User: The target is a DUF1294 domain-containing protein from Planctomycetota.

Target sequence: MRVNITVAGVYGLMSLITFVAYYLDKRAARLGRPRTPEVTLHVLEIFGGWPGALVAQRLIRHKNAKLSYQFVFWVIVMVHVAGWAMVWKQT

Starting nanobody, numbered sequentially along the chain: EVQLVESGGGLVQTGGSLRLSCTASGSISVFADIGWYRQVPGTQYELVAGIDDDGDLNYEDSVKGRFTISRDNAKNTLYLQMNSLKPEDTGMYYCAGWLDLTGSYSWGQGTQVTVSS

Modelled complex:
């Protein structure tokens, strides 16, 4: 029980942080300010922010057309999915 | 390192036109964002016009309808067509692009645009 709540909490918090990071990066682009490096956004996705990144790509329409970015993003998602599938299989 | 070189600046009368060019030493496509910035003496740099990594065109409010940004990837050149110029458009215009690989901007040397009354 406690582990599931903690995991949901981490994914929820990291997704919010990642969504805000996408929004701020798009705003920086519109204002001509320094951008957030793509590596930083991917690190946030690795730590559980990928659901927030997916939502931001849809709602803000940011990073959704760049193939090189999308490749790395979906690799991160697939690693997360495979990891949870393995956990589920063992339980 | 990909370098950016501006050209096309000069002295023009109010209501006149100029076309700025920015040529990249390599492929201009390496820049995620690329655009034109200007600095009026005693002020900070401001984005005049830009093309971002989502393909969106971004213009400063004071230049909308008068300036047009475009990019020719085959010539590795970014253009800024400036029409209906006003004295307040006077300043040093810079071409700059965001390099995702290094996480920084690459800047040109600037070209002076002076609009006389």
């Amino acid at each position: 029980m406690r582990v599931n709540i903690t995991v949901a909490g981490v994914y929820g918090l990291m997704s919010l942080i990642t969504f805000v990071a996408y929004y701020l990066d798009k705003r920086a682009a519109r204002l001509g300010r320094p951008r957030t490096p793509e590596v930083t956004l991917h690190v946030l996705e690795i730590f559980g922010g990928w659901p927030g990144a997916l939502v931001a790509q849809r709602l803000i329409r940011h990073k959704n057309a760049k193939l090189s970015y999308q490749f790395v993003f979906w690799v991160i998602v697939m690693v997360h999915v495979a990891g949870w599938a393995m956990v589920w299989k063992q339980t | 390192e990909v370098q950016l070189v501006e050209s096309g600046g000069g002295l023009v009368q109010t209501g006149g036109s100029l076309r700025l060019s920015c040529t990249a030493s390599g492929s201009i496509s390496v820049f995620a964002d690329i655009g034109w910035y200007r600095q009026v003496p005693g002020t900070q740099y401001e984005l005049v016009a830009g093309i971002d990594d989502d393909g969106d065109l971004n213009y400063e409010d004071s230049v909308k309808g008068r300036f047009t940004i475009s990019r020719d990837n085959a010539k590795n050149t970014l253009y800024l067509q400036m029409n209906s110029l006003k004295p307040e458009d006077t300043g040093m215009y810079y071409c700059a692009g965001w390099l995702d690989l290094t996480g920084s901007y690459s800047w040109g040397q600037g070209t002076q645009v002076t609009v006389s009354s």

Reply: All structures and binding changes discussed here are computed predictions, not experimental observations.

User: The first round is G103I in the binder's CDR3, where the glycine has no stable contact with the target. What verdict would you give it for binding?

Reply: Unfavourable; predicted binding goes down. The variant cannot be placed reliably on the target. There is no contact to lose, so the loop may need glycine's flexibility or small size. The starting design remains the template, the best design so far and the basis for the next replacement.

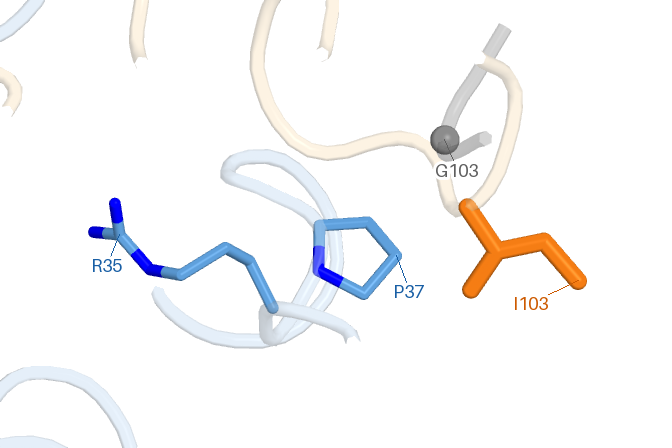
G103I overlaid on the earlier pose near target R35 and P37, with the old side chain gray, the new one orange and target residues blue. In every panel, a dashed line is a polar contact in that particular model; the description keeps to bonds found in a majority of the models.

User: D53 in CDR2 forms salt bridges with target R35 and K63. Is binding gained or reduced with D53M?

Reply: Reduced, the prediction says, and the binding geometry becomes uncertain. Methionine is uncharged, so it probably cannot stand in for a carboxylate between two basic side chains. The template keeps D53.

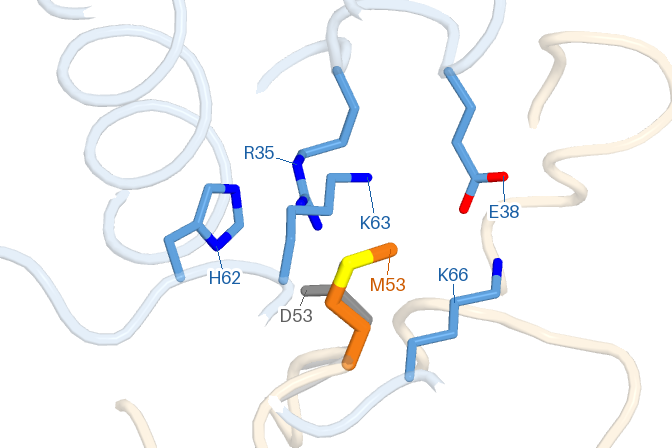
D53M with target R35, E38, H62, K63 and K66.

User: Y105 in CDR3 lies against target R33 and P34 and hydrogen-bonds to the R33 backbone. State how Y105I alters the interaction.

Reply: The modelled interaction is diminished, so Y105 stays. No dependable complex emerges, which leaves it unclear whether the cost comes from removing tyrosine or from accommodating isoleucine's particular shape.

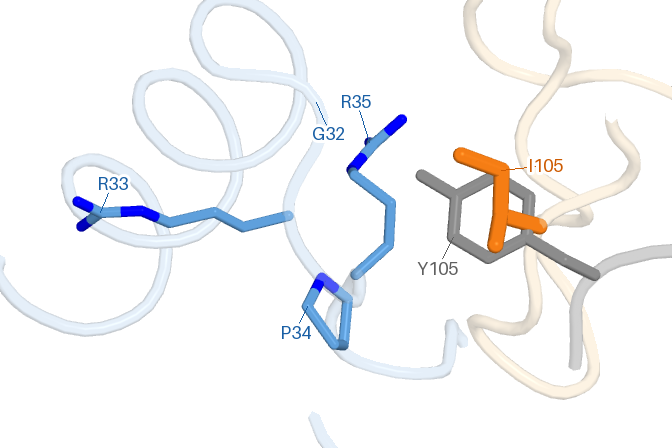
Y105I beside the target stretch from G32 to R35.

User: D33 in CDR1 makes a salt bridge with target R35. Describe the change in predicted affinity resulting from D33S.

Reply: Predicted affinity rises, and D33S enters the template. Serine holds target R35 through a hydrogen bond. Meanwhile, binder D100 loses its salt bridge with target K66 and gains a hydrogen bond to the backbone of target E38. Since binder D53 already pairs with that arginine, a small, neutral hydroxyl may fit here better than another acid.

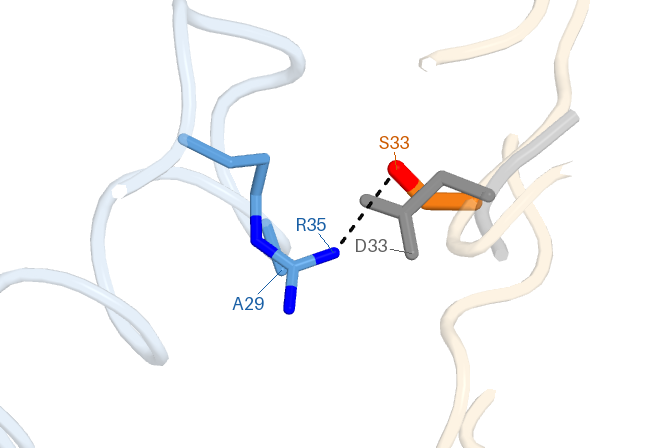
D33S with target A29 and R35.

User: D54 in CDR2 forms a salt bridge with target K26, touches and hydrogen-bonds to H62, and hydrogen-bonds to the K63 backbone. Would ordering D54Y give me a better binder than I have now?

Reply: No, it is predicted to be a far worse binder, with no well-defined placement. A bulky, neutral ring probably cannot reproduce the compact polar network around the aspartate. D54 is retained.

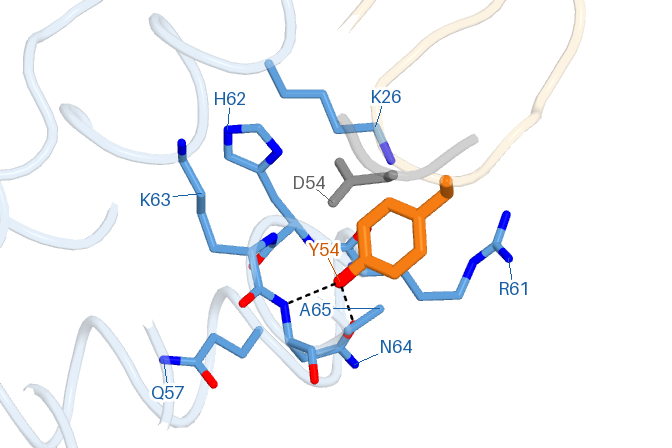
D54Y among target residues including K26, H62 and K63.

User: D100 in CDR3 now rests against target P37 and E38 and bonds to the E38 backbone, bringing two negative charges close. What is your verdict on D100N?

Reply: Unfavourable; computed binding goes down, and the template is unchanged. Asparagine touches and hydrogen-bonds to target E38, but the backbone bond and the P37 contact are gone. Those may be worth more than relief from the charge repulsion, or the acid may suit this generally basic site.

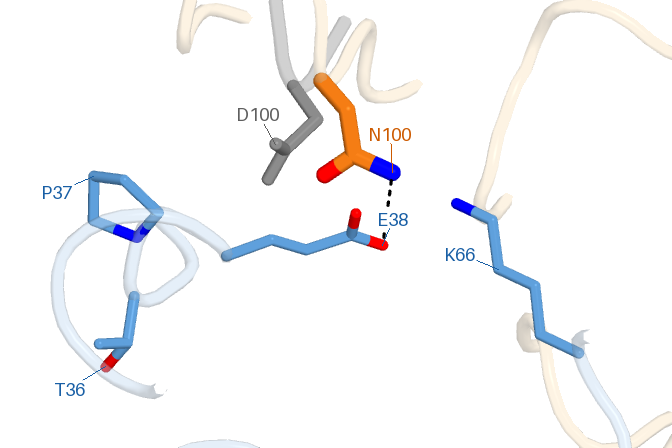
D100N with target T36, P37, E38 and K66.

User: Binder S33 hydrogen-bonds to target R35. Is binding gained or reduced with S33A?

Reply: Greatly reduced in the prediction, with no trustworthy bound arrangement. Alanine is essentially serine without the hydroxyl, which suggests that the hydrogen bond matters and small size alone is not enough. S33 stays.

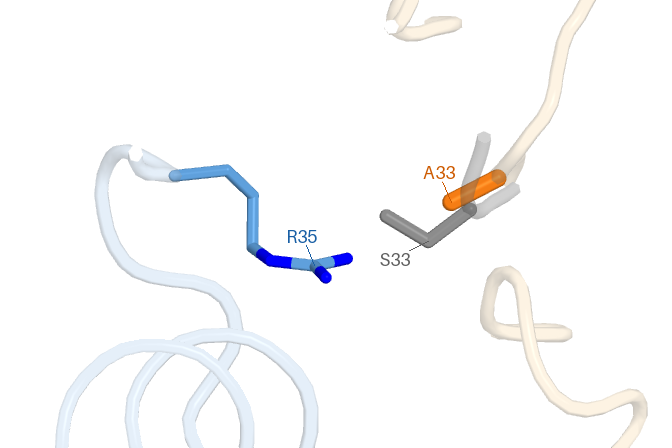
S33A next to target R35.

User: D56 in CDR2 has a salt bridge with target K26. State how D56A alters the interaction.

Reply: The predicted interaction is sharply diminished, and the binder's position is unresolved. Binder D52 and D54 also pair with that lysine, yet they apparently cannot compensate for the missing carboxylate. The template keeps D56.

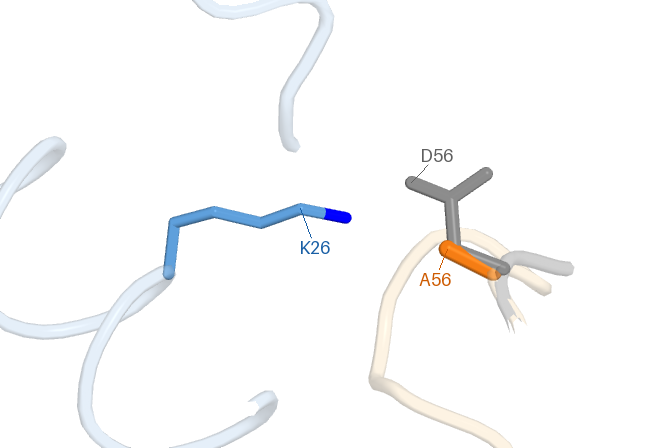
D56A overlaid on the earlier pose, with target K26.

User: Back to binder D100, which contacts target P37 and E38. How does predicted affinity change with D100W?

Reply: Predicted affinity falls, so D100 stays. Tryptophan lies against target R35, T36 and E38, and binder Y105 picks up contact with target G32. However, binder S33 loses its hydrogen bond to target R35, while framework residues Y37 and L47 lose their hold on target G32. The large ring seems to make its contacts at the expense of others across the interface.

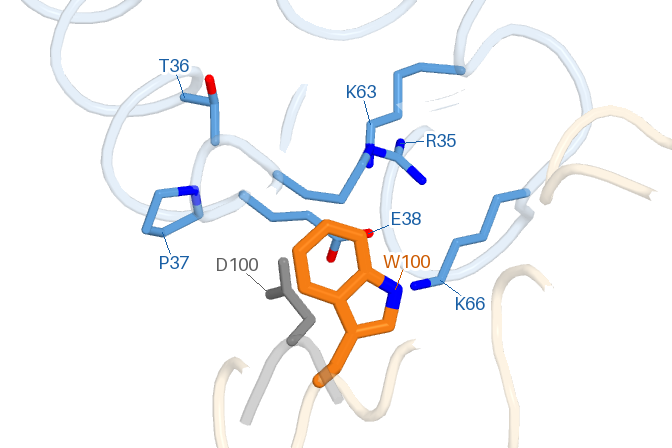
D100W with target R35 through E38, K63 and K66.

User: This round combines D53F, D56Y and Y105F. Binder D53 pairs with target R35 and K63 while sitting near E38, and binder D56 pairs with target K26. Binder Y105 touches target R33 and P34 and bonds to the G32 and R33 backbone. Would ordering this give me a better binder?

Reply: No, a far worse one is expected, and its contacts cannot be assigned reliably. Removing two acids from a basic site is a plausible cause, in line with D53M and D56A, but the replacements' effects cannot be separated. None is carried forward.

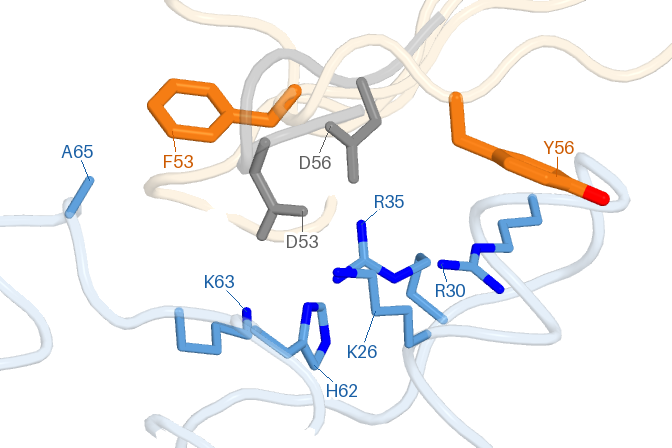
D53F and D56Y with target residues including K26, R35 and K63.

User: N58 in CDR2 leans against target R30. What verdict would you give N58Y?

Reply: Favourable; predicted binding goes up. Tyrosine keeps the contact with target R30, extends it to A29 and hydrogen-bonds to K26. The backbone of binder A32 also gains a hydrogen bond to target R35. The ring probably covers more of the target helix while carrying its hydroxyl within reach of the lysine. The template now holds D33S and N58Y.

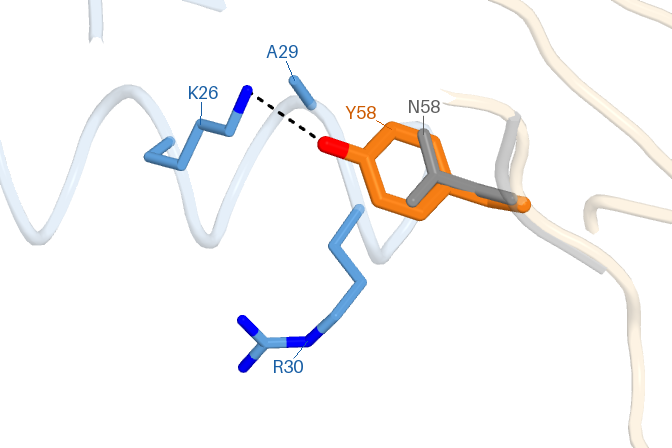
N58Y with target K26, A29 and R30.

User: Binder S33 still hydrogen-bonds to target R35. Is binding gained or reduced with S33R?

Reply: Reduced by a wide margin, as modelled, and no clear docking arrangement is found. A long, positive side chain facing another arginine probably brings both crowding and repulsion. S33 remains in the template.

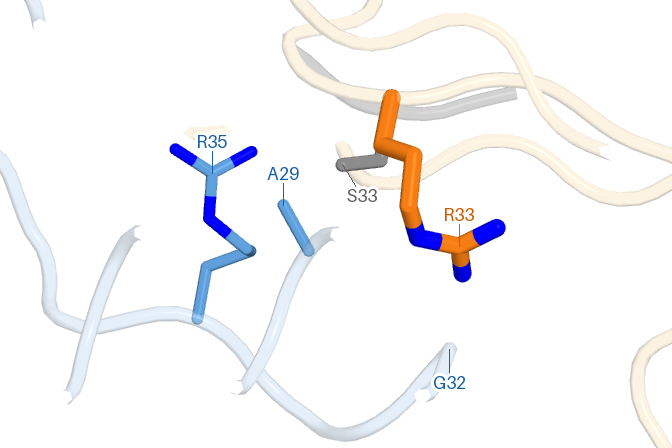
S33R with target A29, G32 and R35.

User: A32 in the binder's CDR1 bonds to target R35 through its own backbone. State how A32L alters the interaction.

Reply: The computed interaction is strongly diminished, and the template stays as it is. The variant has no reliable bound structure. Leucine can make the same backbone bond, so the contacts do not explain the drop; the larger side chain may be awkward among the loops as they currently stand.

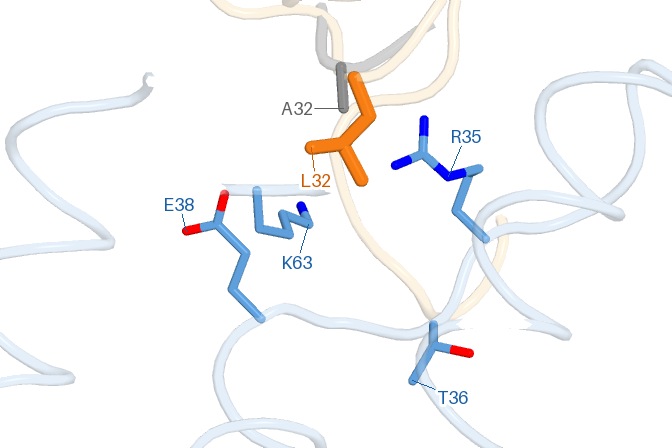
A32L overlaid on the earlier pose, with target R35, T36, E38 and K63.

User: Next come Y58F, D100I and Y105F together. On the target, the binder's Y58 engages K26, A29 and R30, its D100 meets P37 and E38, and its Y105 meets G32 through P34. Describe the change in predicted affinity.

Reply: Predicted affinity falls steeply, with no convincing complex, and all three are set aside. Each replacement removes side-chain oxygen that can form hydrogen bonds. That probably suits this polar surface poorly, though no single replacement can be blamed.

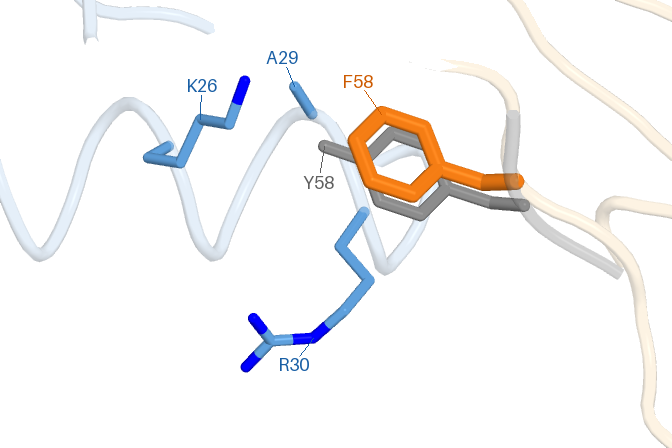
Y58F with target K26, A29 and R30.

User: Binder Y105 lies along target R33 and P34, bonding to the backbone of G32 and R33. Would ordering Y105V give me a better binder?

Reply: No, a roughly equivalent one is predicted, so the template keeps Y105. Valine makes no lasting target contact. Binder L47 loses target L31, and binder D100 loses target P37 and the E38 backbone bond. In exchange, binder A32 and S33 settle against target R35, and binder W98 against target R33. These shifts may cancel out, though they do not explain why the similar isoleucine fares worse on the starting template.

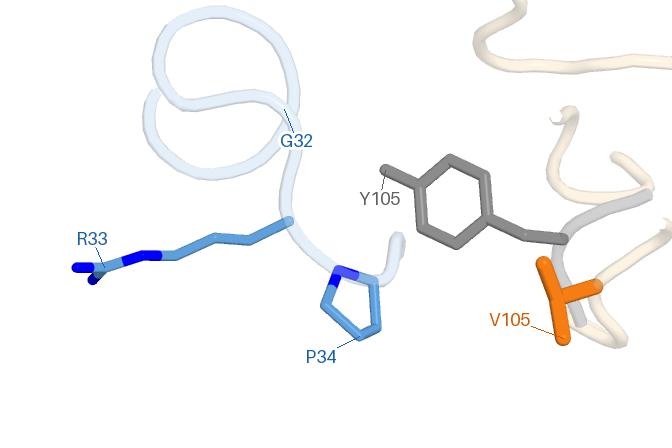
Y105V with target G32, R33 and P34.

User: Consider A32W, D56A and D100K together. Binder A32 has its backbone bond to target R35, D56 pairs with target K26, and D100 touches target P37 and E38. What is the verdict?

Reply: Strongly unfavourable; predicted binding goes far down, and the new contacts are uncertain. D56A is already very costly alone on an earlier template and could account for this, so little can be concluded about the other two. None is kept.

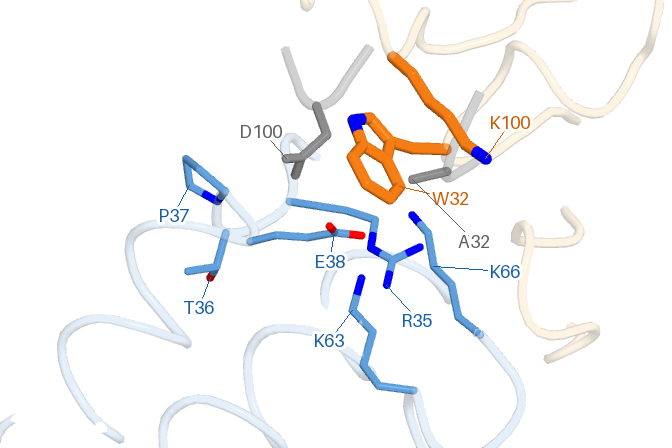
A32W and D100K with target R35 through E38, K63 and K66.

User: Now take V30S, A32L and L101G. Neither V30 in CDR1 nor L101 in CDR3 touches the target consistently, while binder A32 has its backbone bond to target R35. Is binding gained or reduced?

Reply: Gained, according to the prediction, and all three join the template. Binder L32 keeps the backbone bond and also rests against target R35, while S30 and G101 make no persistent target contact. Binder L47 loses target L31, and binder D100 loses target P37.

Because A32L alone does so badly on the same template, its companions evidently matter. Smaller residues at binder position 30, 101 or both may give the leucine room or let the loops adjust, but their separate roles are untested.

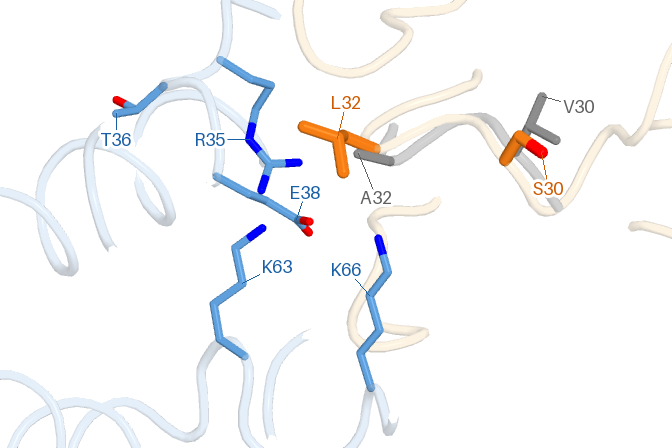
A32L and V30S with target R35, T36, E38, K63 and K66.

User: Which design comes out best overall?

Reply: The one carrying V30S, A32L, D33S, N58Y and L101G. It is predicted to bind far better than the starting nanobody, and its interface is modelled with confidence.

Final sequence: EVQLVESGGGLVQTGGSLRLSCTASGSISSFLSIGWYRQVPGTQYELVAGIDDDGDLYYEDSVKGRFTISRDNAKNTLYLQMNSLKPEDTGMYYCAGWLDGTGSYSWGQGTQVTVSS

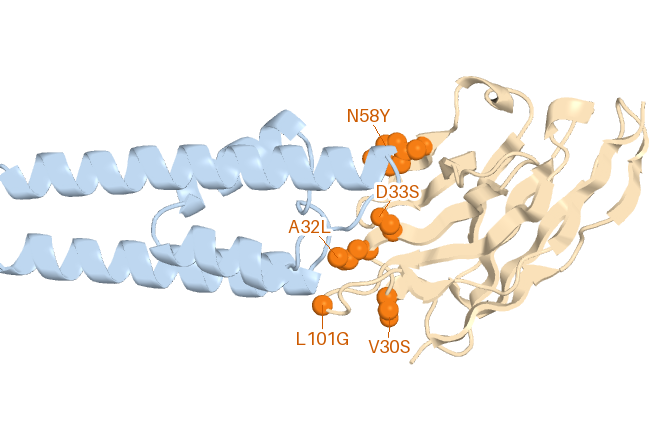
The whole final complex, with the target pale blue, the binder pale orange and side chains that differ from the start as orange spheres.

User: What does this target want from a binder?

Reply: The predictions favour an acidic CDR2 facing the target's basic residues. Binder D52, D54 and D56 surround target K26, D54 also engages target H62, and D53 bridges target R35 and K63. They also favour tyrosine at binder position 58, with its ring against the target helix and its hydroxyl available to K26.

Around target R35, the preference is for a small hydrogen-bonding serine at binder position 33. Leucine at binder position 32 is favoured only in the combination with S30 and G101, so residues outside the contact surface count too.

In CDR3, D100 does better than asparagine or tryptophan despite the nearby target E38. Binder W98, Y105 and framework Y37 hold the target loop from G32 to R35. Position 105 tolerates valine in the one setting tried, while Y37, D52 and W98 are never replaced, so their importance is inferred from contacts alone.

The predictions argue against trading the CDR2 acids for hydrophobic or aromatic residues, putting alanine or arginine at binder position 33, placing isoleucine at 103 or 105, and removing several hydrogen-bonding groups at once.